# Fitting a minibinder to a strand and helices of PhnO

A phenylalanine projects from a helix of the PhnO protein from Runella, beside a strand whose backbone is available for pairing. This surface is our target, and a 63-residue minibinder meets it with a strand and helices of its own. Every structure and binding effect described here is computed, and none is measured.

Target sequence: MPSIFLRRATPPDVTLIYSFLCELEEETFDFEQFNTIYNRNLLNPDCHYFLAFDHDRCVGYASVHAQWLLHHCGKVGEIQEMFVIPDYRSKGIGQLLIQQLFEVAQHENFEILEVTANKKRLDTHRFYERQGLERTHFKFVKKMK

Starting binder: MEVKITLPAKGFTQEEFNEFAALVQTKDDDEAFDLMVEKSGKDPEKVEEFFVGLILLLEEFAS

Structure prediction before any mutation:
Amino acid sequence: MPSIFLRRATPPDVTLIYSFLCELEEETFDFEQFNTIYNRNLLNPDCHYFLAFDHDRCVGYASVHAQWLLHHCGKVGEIQEMFVIPDYRSKGIGQLLIQQLFEVAQHENFEILEVTANKKRLDTHRFYERQGLERTHFKFVKKMK
Amino acid sequence: MEVKITLPAKGFTQEEFNEFAALVQTKDDDEAFDLMVEKSGKDPEKVEEFFVGLILLLEEFAS
């Protein structure tokens, strides 16, 4: 595994994050608006942005936004994006980024860390079925959209 | 199909998260779960809740 360094994003990192998110979403965003939103979010203590580096090369990005939610009686972190450049996939960088987001969740006292994901194939895991999650959870997630 | 993956952020330490993430990536699910219960000494039901969130989150993002 390469020696990976993680750090918080800063204002100059906007061009790196812009290129990652345009690739992730397969879209060319308006940069001026993107930059404005990014810098606003960097001032928000509930928004957390991290970059992963192999030496001087930025190879990954992850973000989490926190909200105080009454039905959780606490703070909930929602992972917004995670991206690893193609050449660095399957090298454990995504795991390092998730570990960093869990550290934020611990430090900021989140009740839960969550993300909405699109599953192409729903395998029946024995643990899903024992928790009753597979059918009920997917049904509730679709209705909430 | 969209699903919401949730991981409890309380009840487990960063050290436990890191160790359990390694177990999930290197062991089959039953073996990883049993080791998590043994190593944490916690209620299996609470460990299962964390385990389900952890395997789904790592499956989504850690490859």
């Amino acid at each position: 595994m390469p020696s990976i360094f993680l750090r918080r994003a800063t204002p100059p990192d906007v061009t790196l994050i812009y290129s990652f998110l345009c690739e992730l979403e397969e879209e060319t965003f308006d940069f001026e608006q993107f930059n404005t939103i990014y810098n606003r979010n960097l001032l928000n203590p509930d928004c957390h942005y991290f970059l992963a580096f192999d030496h001087d090369r930025c190879v990954g990005y992850a973000s989490v936004h926190a909200q105080w939610l009454l039905h959780h009686c606490g703070k909930v972190g929602e992972i917004q994006e995670m991206f690893v450049i193609p050449d660095y996939r399957s090298k454990g960088i995504g795991q390092l980024l998730i570990q960093q987001l869990f550290e934020v969740a611990q430090h900021e006292n989140f009740e839960i860390l969550e993300v909405t994901a699109n599953k192409k194939r729903l395998d029946t895991h024995r643990f899903y079925e024992r928790q009753g999650l597979e059918r009920t959870h997917f049904k509730f997630v679709k209705k909430m959209k | 199909m969209e699903v919401k993956i949730t991981l409890p952020a309380k009840g487990f330490t960063q050290e436990e998260f890191n160790e359990f993430a390694a177990l999930v990536q290197t062991k089959d699910d039953d073996e990883a779960f049993d080791l998590m219960v043994e190593k944490s000494g916690k209620d299996p039901e609470k460990v299962e809740e964390f385990f389900v969130g952890l395997i789904l989150l790592l499956e989504e993002f850690a490859s």

That phenylalanine is target Phe102, and binder Leu7, Phe17 and Phe50 gather around it. Each mutant is made from, and compared with, the best design so far, which we call the current lead.

## The paired strand and the Phe102 patch

We begin with Val3His. Binder Val3 pairs its backbone with target Ala117 and rests against Lys119. The substitution is predicted to be tolerated, and the starting design remains the current lead. Histidine keeps the pairing and touches target Leu122 instead, so it may simply trade one side-chain contact for another.

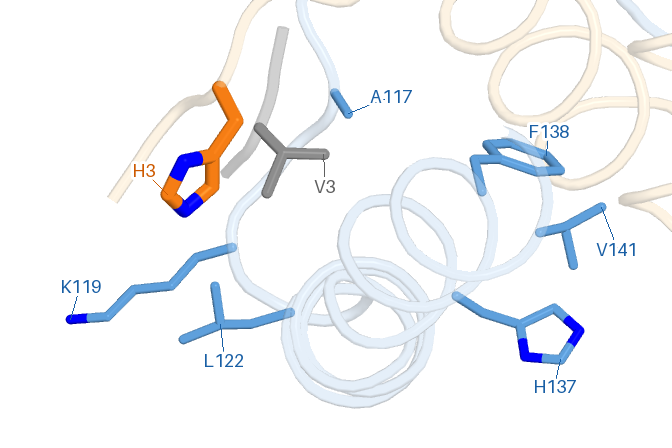
Binder Val3His, with the old side chain gray, the new one orange, and target residues including Ala117, Lys119 and Leu122 blue. Throughout, dashed lines are the polar contacts of just the one model drawn; the discussion ignores those that don't recur across predictions.

Now take Phe17Ala, in the binder's first helix, where the ring lies against target Ile98, Gln99 and Phe102. Predicted affinity is about unchanged, and the substitution is not kept. Alanine reaches only Phe102, so the ring's wider contacts appear dispensable in this background.

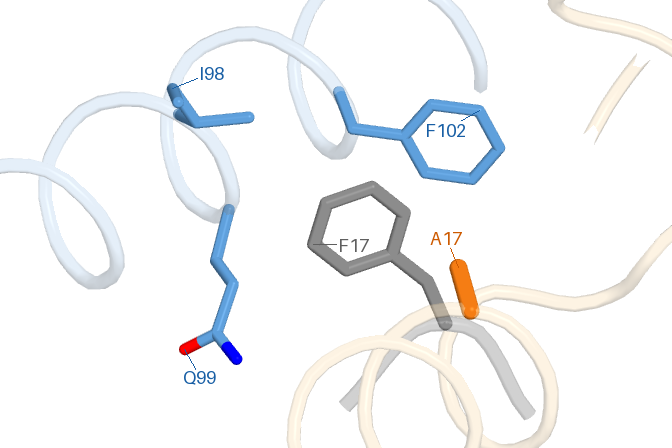
Binder Phe17Ala with target Ile98, Gln99 and Phe102.

Val3Leu revisits the strand beside target Lys119, together with Phe12Thr at a loop residue whose backbone hydrogen-bonds to target Gln106. Predicted affinity decreases sharply. Both positions keep their contacts and even add some, although binder Met1 loses a hydrogen bond to target Asn118. The contacts do not explain so large a drop.

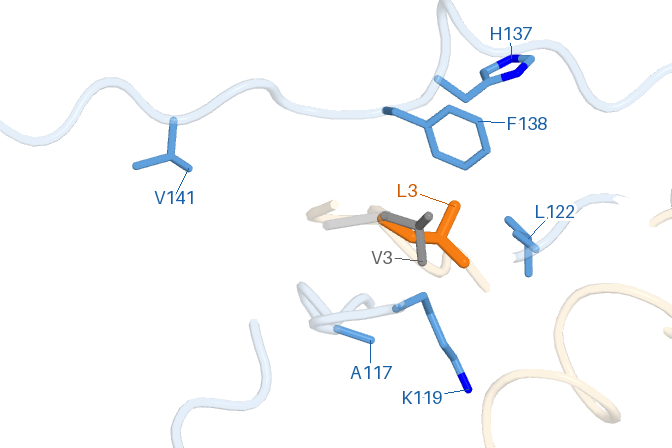
Binder Val3Leu with target residues including Ala117, Lys119 and Phe138.

Leu7Gln and Phe50His change a strand residue and a third-helix residue that both touch target Phe102. The pair is predicted to be severely damaging. Both new side chains still reach the ring, and the backbone pairing with target Leu113 survives. Burying polar groups in this oily patch is probably costly, though we cannot divide the blame.

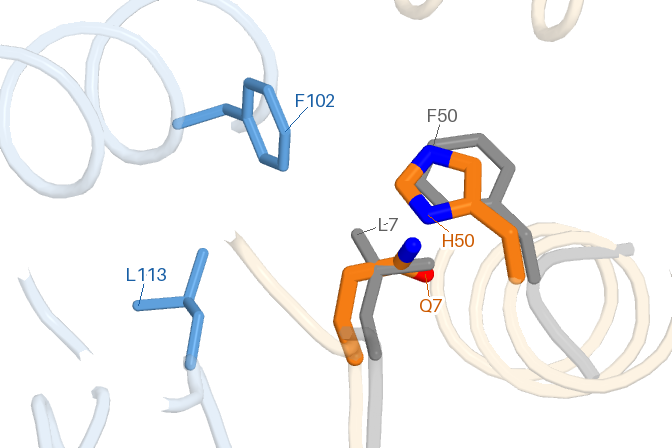
Binder Leu7Gln and Phe50His with target Phe102 and Leu113.

## The loop and the helical faces

Next come Ala9Val and Phe17Met. Binder Ala9 sits in a loop against target Phe110 and Ile112, hydrogen-bonding to Gln106 and Glu111, while binder Phe17 covers the Phe102 helix. The mutant is favored by the calculation and becomes the current lead. Valine gives up the Gln106 bond but reaches target Leu113, methionine touches only Phe102, and nearby hydrogen bonds rearrange. Fuller packing at the loop may help, but neither substitution is tested alone.

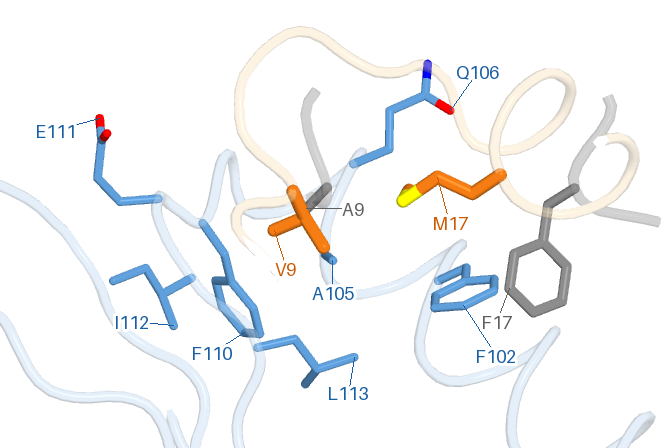
Binder Ala9Val and Phe17Met with target residues including Phe102, Phe110, Ile112 and Leu113.

Ala21Ile enlarges a first-helix residue that only grazes target Gln95. It performs about equally in silico and is set aside. Isoleucine settles against target Gln95 and Gln99, but the binder shifts, and contacts lost elsewhere may offset the gain.

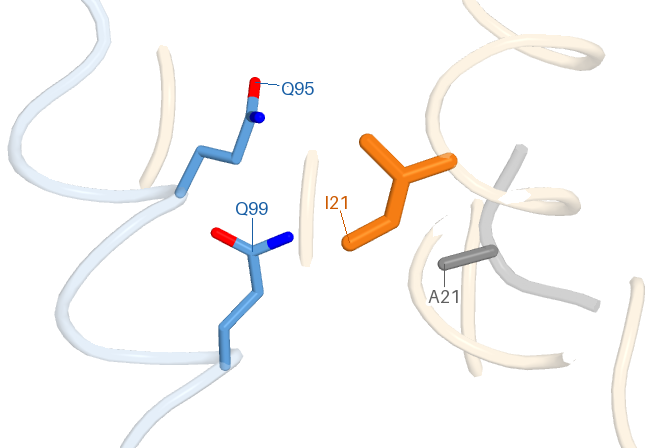
Binder Ala21Ile with target Gln95 and Gln99.

What about Met17Ala, which shortens the side chain lying on target Phe102? Predicted affinity decreases steeply. Alanine still touches the ring, but the binder moves and its hydrogen bonds to target Gln106 rearrange. Remember that alanine here is tolerated in the starting design. The needs of position 17 seem to depend on whether position 9 holds valine.

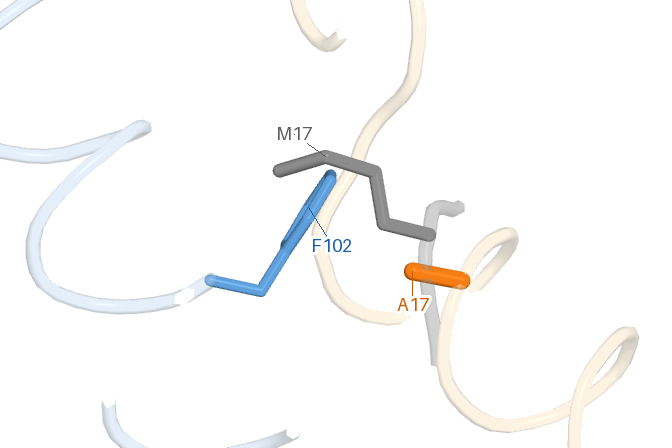
Binder Met17Ala with target Phe102.

The next mutant combines Asn18Asp, at a first-helix contact with target Gln99, and Glu49Tyr, at a third-helix residue that brushes target Lys139. It underperforms in silico. Aspartate stays on Gln99, and tyrosine finds target Thr136 and His137. Moving a negative charge may cost more than that packing returns, but the contacts show no clear cause.

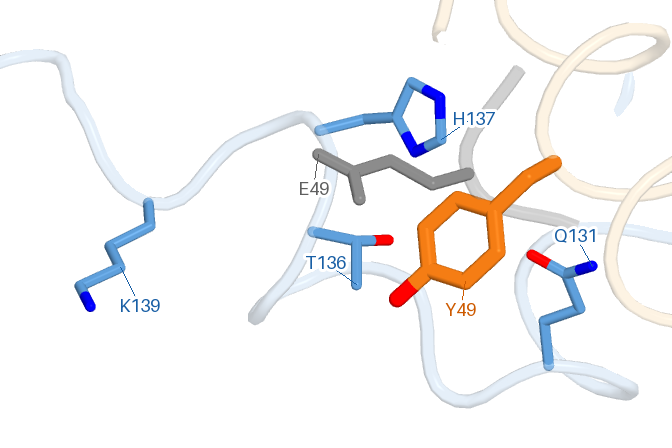
Binder Glu49Tyr with target Gln131, Thr136, His137 and Lys139.

Met17Phe restores the original ring beside target Phe102, while Glu45Ala changes a third-helix residue with no lasting target contact. The pair is predicted to be tolerated, and the current lead stands. The binder shifts, and phenylalanine regains target Ile98 and Gln99. Alongside binder Val9, either large hydrophobic residue seems to serve.

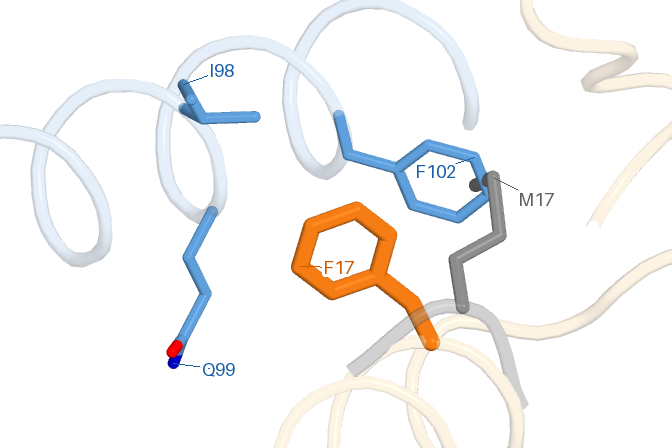
Binder Met17Phe with target Ile98, Gln99 and Phe102.

Thr13Lys alters a loop residue at the fringe of target Gln106, and Asn18Tyr alters the contact with target Gln99. This mutant is strongly disfavored by the calculation. Lysine remains peripheral, while tyrosine extends to target Phe102 and may crowd an occupied patch. Both mutants that replace binder Asn18 lose ground, though each carries another substitution.

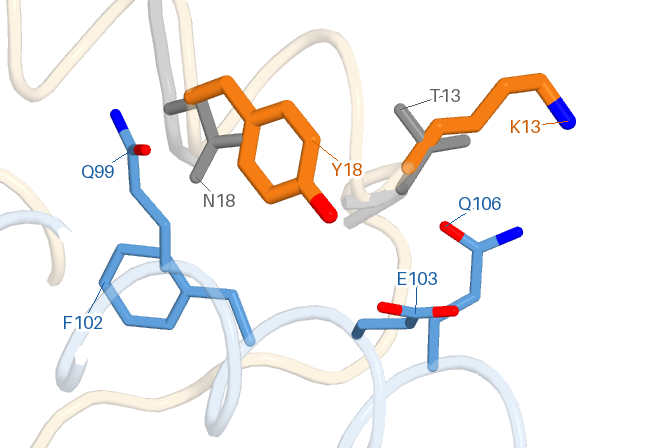
Binder Asn18Tyr and Thr13Lys with target Gln99, Phe102, Glu103 and Gln106.

## The rim and the central patch

Glu2Phe and Glu59Ala remove two binder acids, one on the strand against target Thr116, the other in the third helix, just within reach of target Asp123 and Arg126. Predicted affinity decreases. Phenylalanine adds contact with target Asn118, but binder Glu60 loses its salt bridge to target Lys119, which may account for the decline.

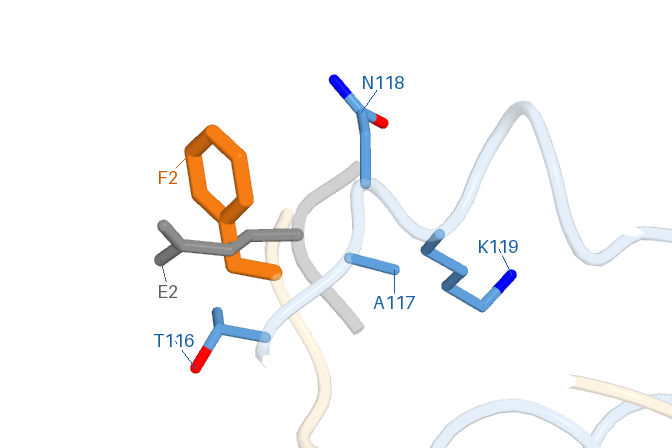
Binder Glu2Phe with target Thr116, Ala117, Asn118 and Lys119.

Gln14Ala trims a first-helix residue that lies against target Glu103 and Gln106. The substitution is predicted to be advantageous and joins the current lead. Alanine keeps those contacts, including the backbone hydrogen bond to Gln106, and both it and binder Leu57 now touch target Phe102. A small, helix-friendly side chain plausibly lets the surfaces sit closer.

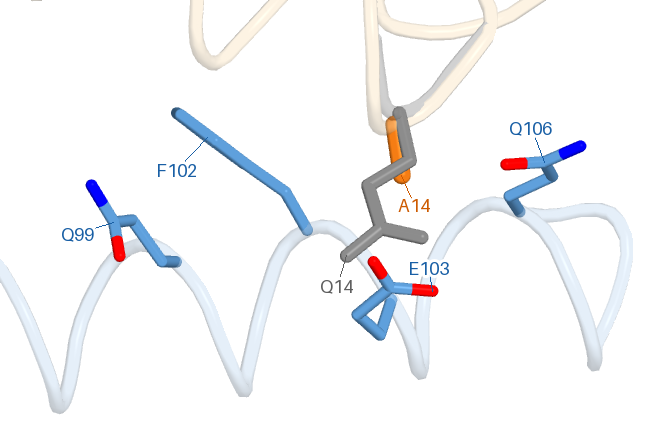
Binder Gln14Ala with target Gln99, Phe102, Glu103 and Gln106.

Consider Pro8Asp with Leu57Tyr. The strand proline skims target Glu111 and Ile112, and the third-helix leucine rests on target Ile98 and Phe102. The combination is predicted to be highly damaging. The binder cannot be placed reliably, so we have no new contacts to read. Tyrosine may overfill the patch, or losing proline may loosen the end of the strand.

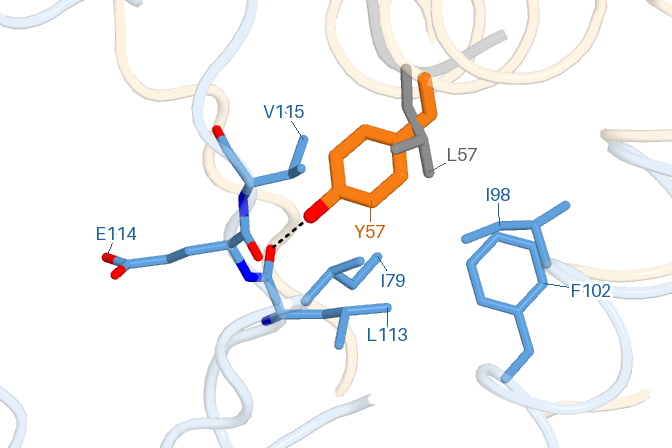
Binder Leu57Tyr with target residues including Ile98, Phe102, Leu113 and Val115.

## The chain ends, helices and loop

Met1Gln and Ala62Gly act at opposite ends of the binder, where Met1 pairs with the backbone of target Lys119 and Ala62 touches target Gln95. Predicted affinity increases, and both substitutions are carried forward. Glutamine preserves the pairing, glycine forms a backbone hydrogen bond with Gln95, and binder Phe61 gains target Ala117. Glycine's flexibility may permit that bond, though its contribution is not isolated.

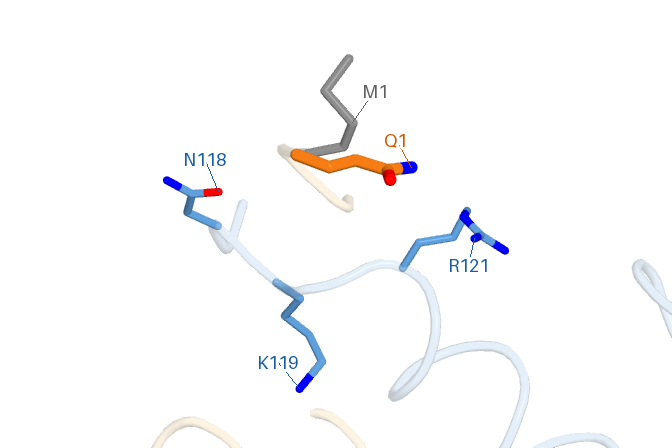
Binder Met1Gln with target Asn118, Lys119 and Arg121.

Gln25Asn shortens a first-helix residue that hydrogen-bonds to target Gln95, and Glu59Ala returns at a position now without a steady target partner. The calculation is essentially indifferent, so the current lead stays. Asparagine keeps the bond, suggesting that either amide can reach. The result also hints that Glu2Phe drives the earlier loss, although the backgrounds differ.

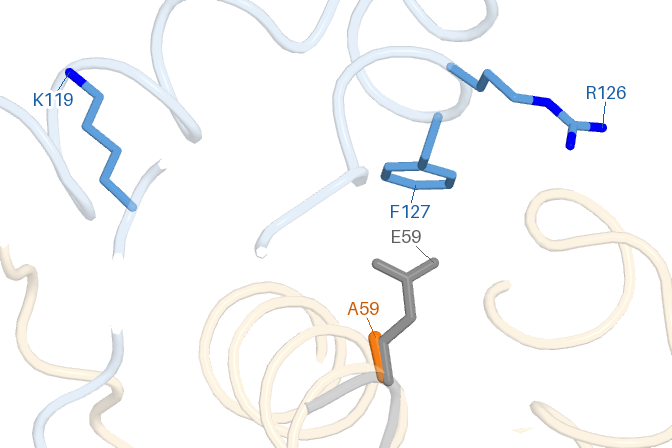
Binder Glu59Ala with target Lys119, Arg126 and Phe127.

Val9Tyr changes the loop residue nestled against target Phe110, Ile112 and Leu113, and Ile55Gln changes a third-helix contact with target Phe127. The mutant underperforms badly in silico, and no dependable binding arrangement emerges. Too much bulk in the loop or a polar group against Phe127 could each be responsible.

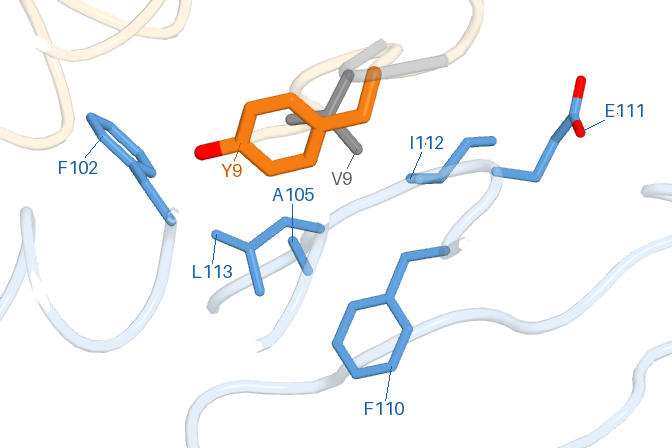
Binder Val9Tyr with target residues including Phe110, Ile112 and Leu113.

Val9Thr puts a hydroxyl in place of a methyl at that same hydrophobic contact. It is predicted to be tolerated, without displacing the current lead. Threonine keeps the backbone bond to target Glu111, touches Ala105 and hydrogen-bonds to the backbone of Phe110. That new bond may compensate for the lost packing.

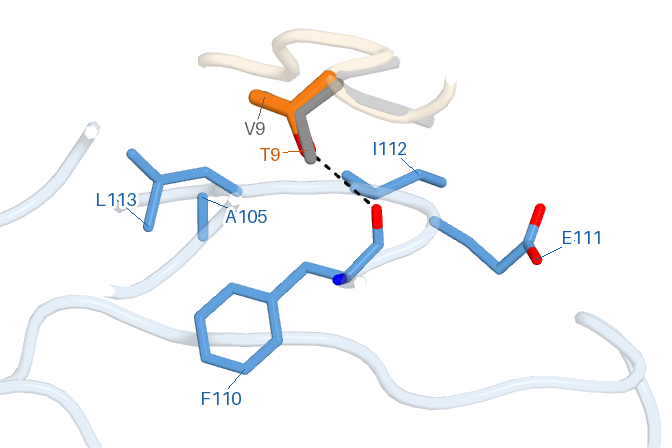
Binder Val9Thr with target Ala105, Phe110, Glu111, Ile112 and Leu113.

## The whole interface

The best design overall carries Met1Gln, Ala9Val, Gln14Ala, Phe17Met and Ala62Gly. It far outperforms the starting design in silico, and its interface is modelled with confidence.

Final binder: QEVKITLPVKGFTAEEMNEFAALVQTKDDDEAFDLMVEKSGKDPEKVEEFFVGLILLLEEFGS

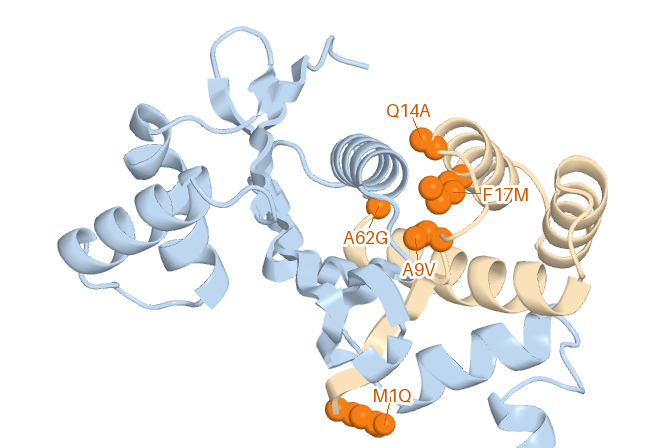
The final complex, with the target pale blue, the binder pale orange and side chains that differ from the start as orange spheres.

So what does this target want? The predictions favor a binder that pairs its backbone, through positions 1, 3, 5, 7 and 9, with the target stretch from Lys119 to Glu111. Salt bridges flank this pairing in the model, from binder Lys4, Lys10 and Glu60 to target Glu114, Glu111 and Lys119, respectively.

Around target Phe102 and Ile98, they favor hydrophobic side chains: leucine at binder positions 7 and 57, and methionine or phenylalanine at 17 once Val9 is present. They also favor a compact branched residue at 9, alanine at 14 and, together with Gln1, a glycine at 62 that bonds to target Gln95. Binder Ile55 and Phe61 extend the packing to target Phe127 and Val115, respectively.

The warnings come mostly from paired substitutions and are less certain. The predictions argue against polar residues at binder positions 7, 50 and 55, against aromatic bulk at 2, 9, 18 and 57, and against assuming that an added contact makes a better design.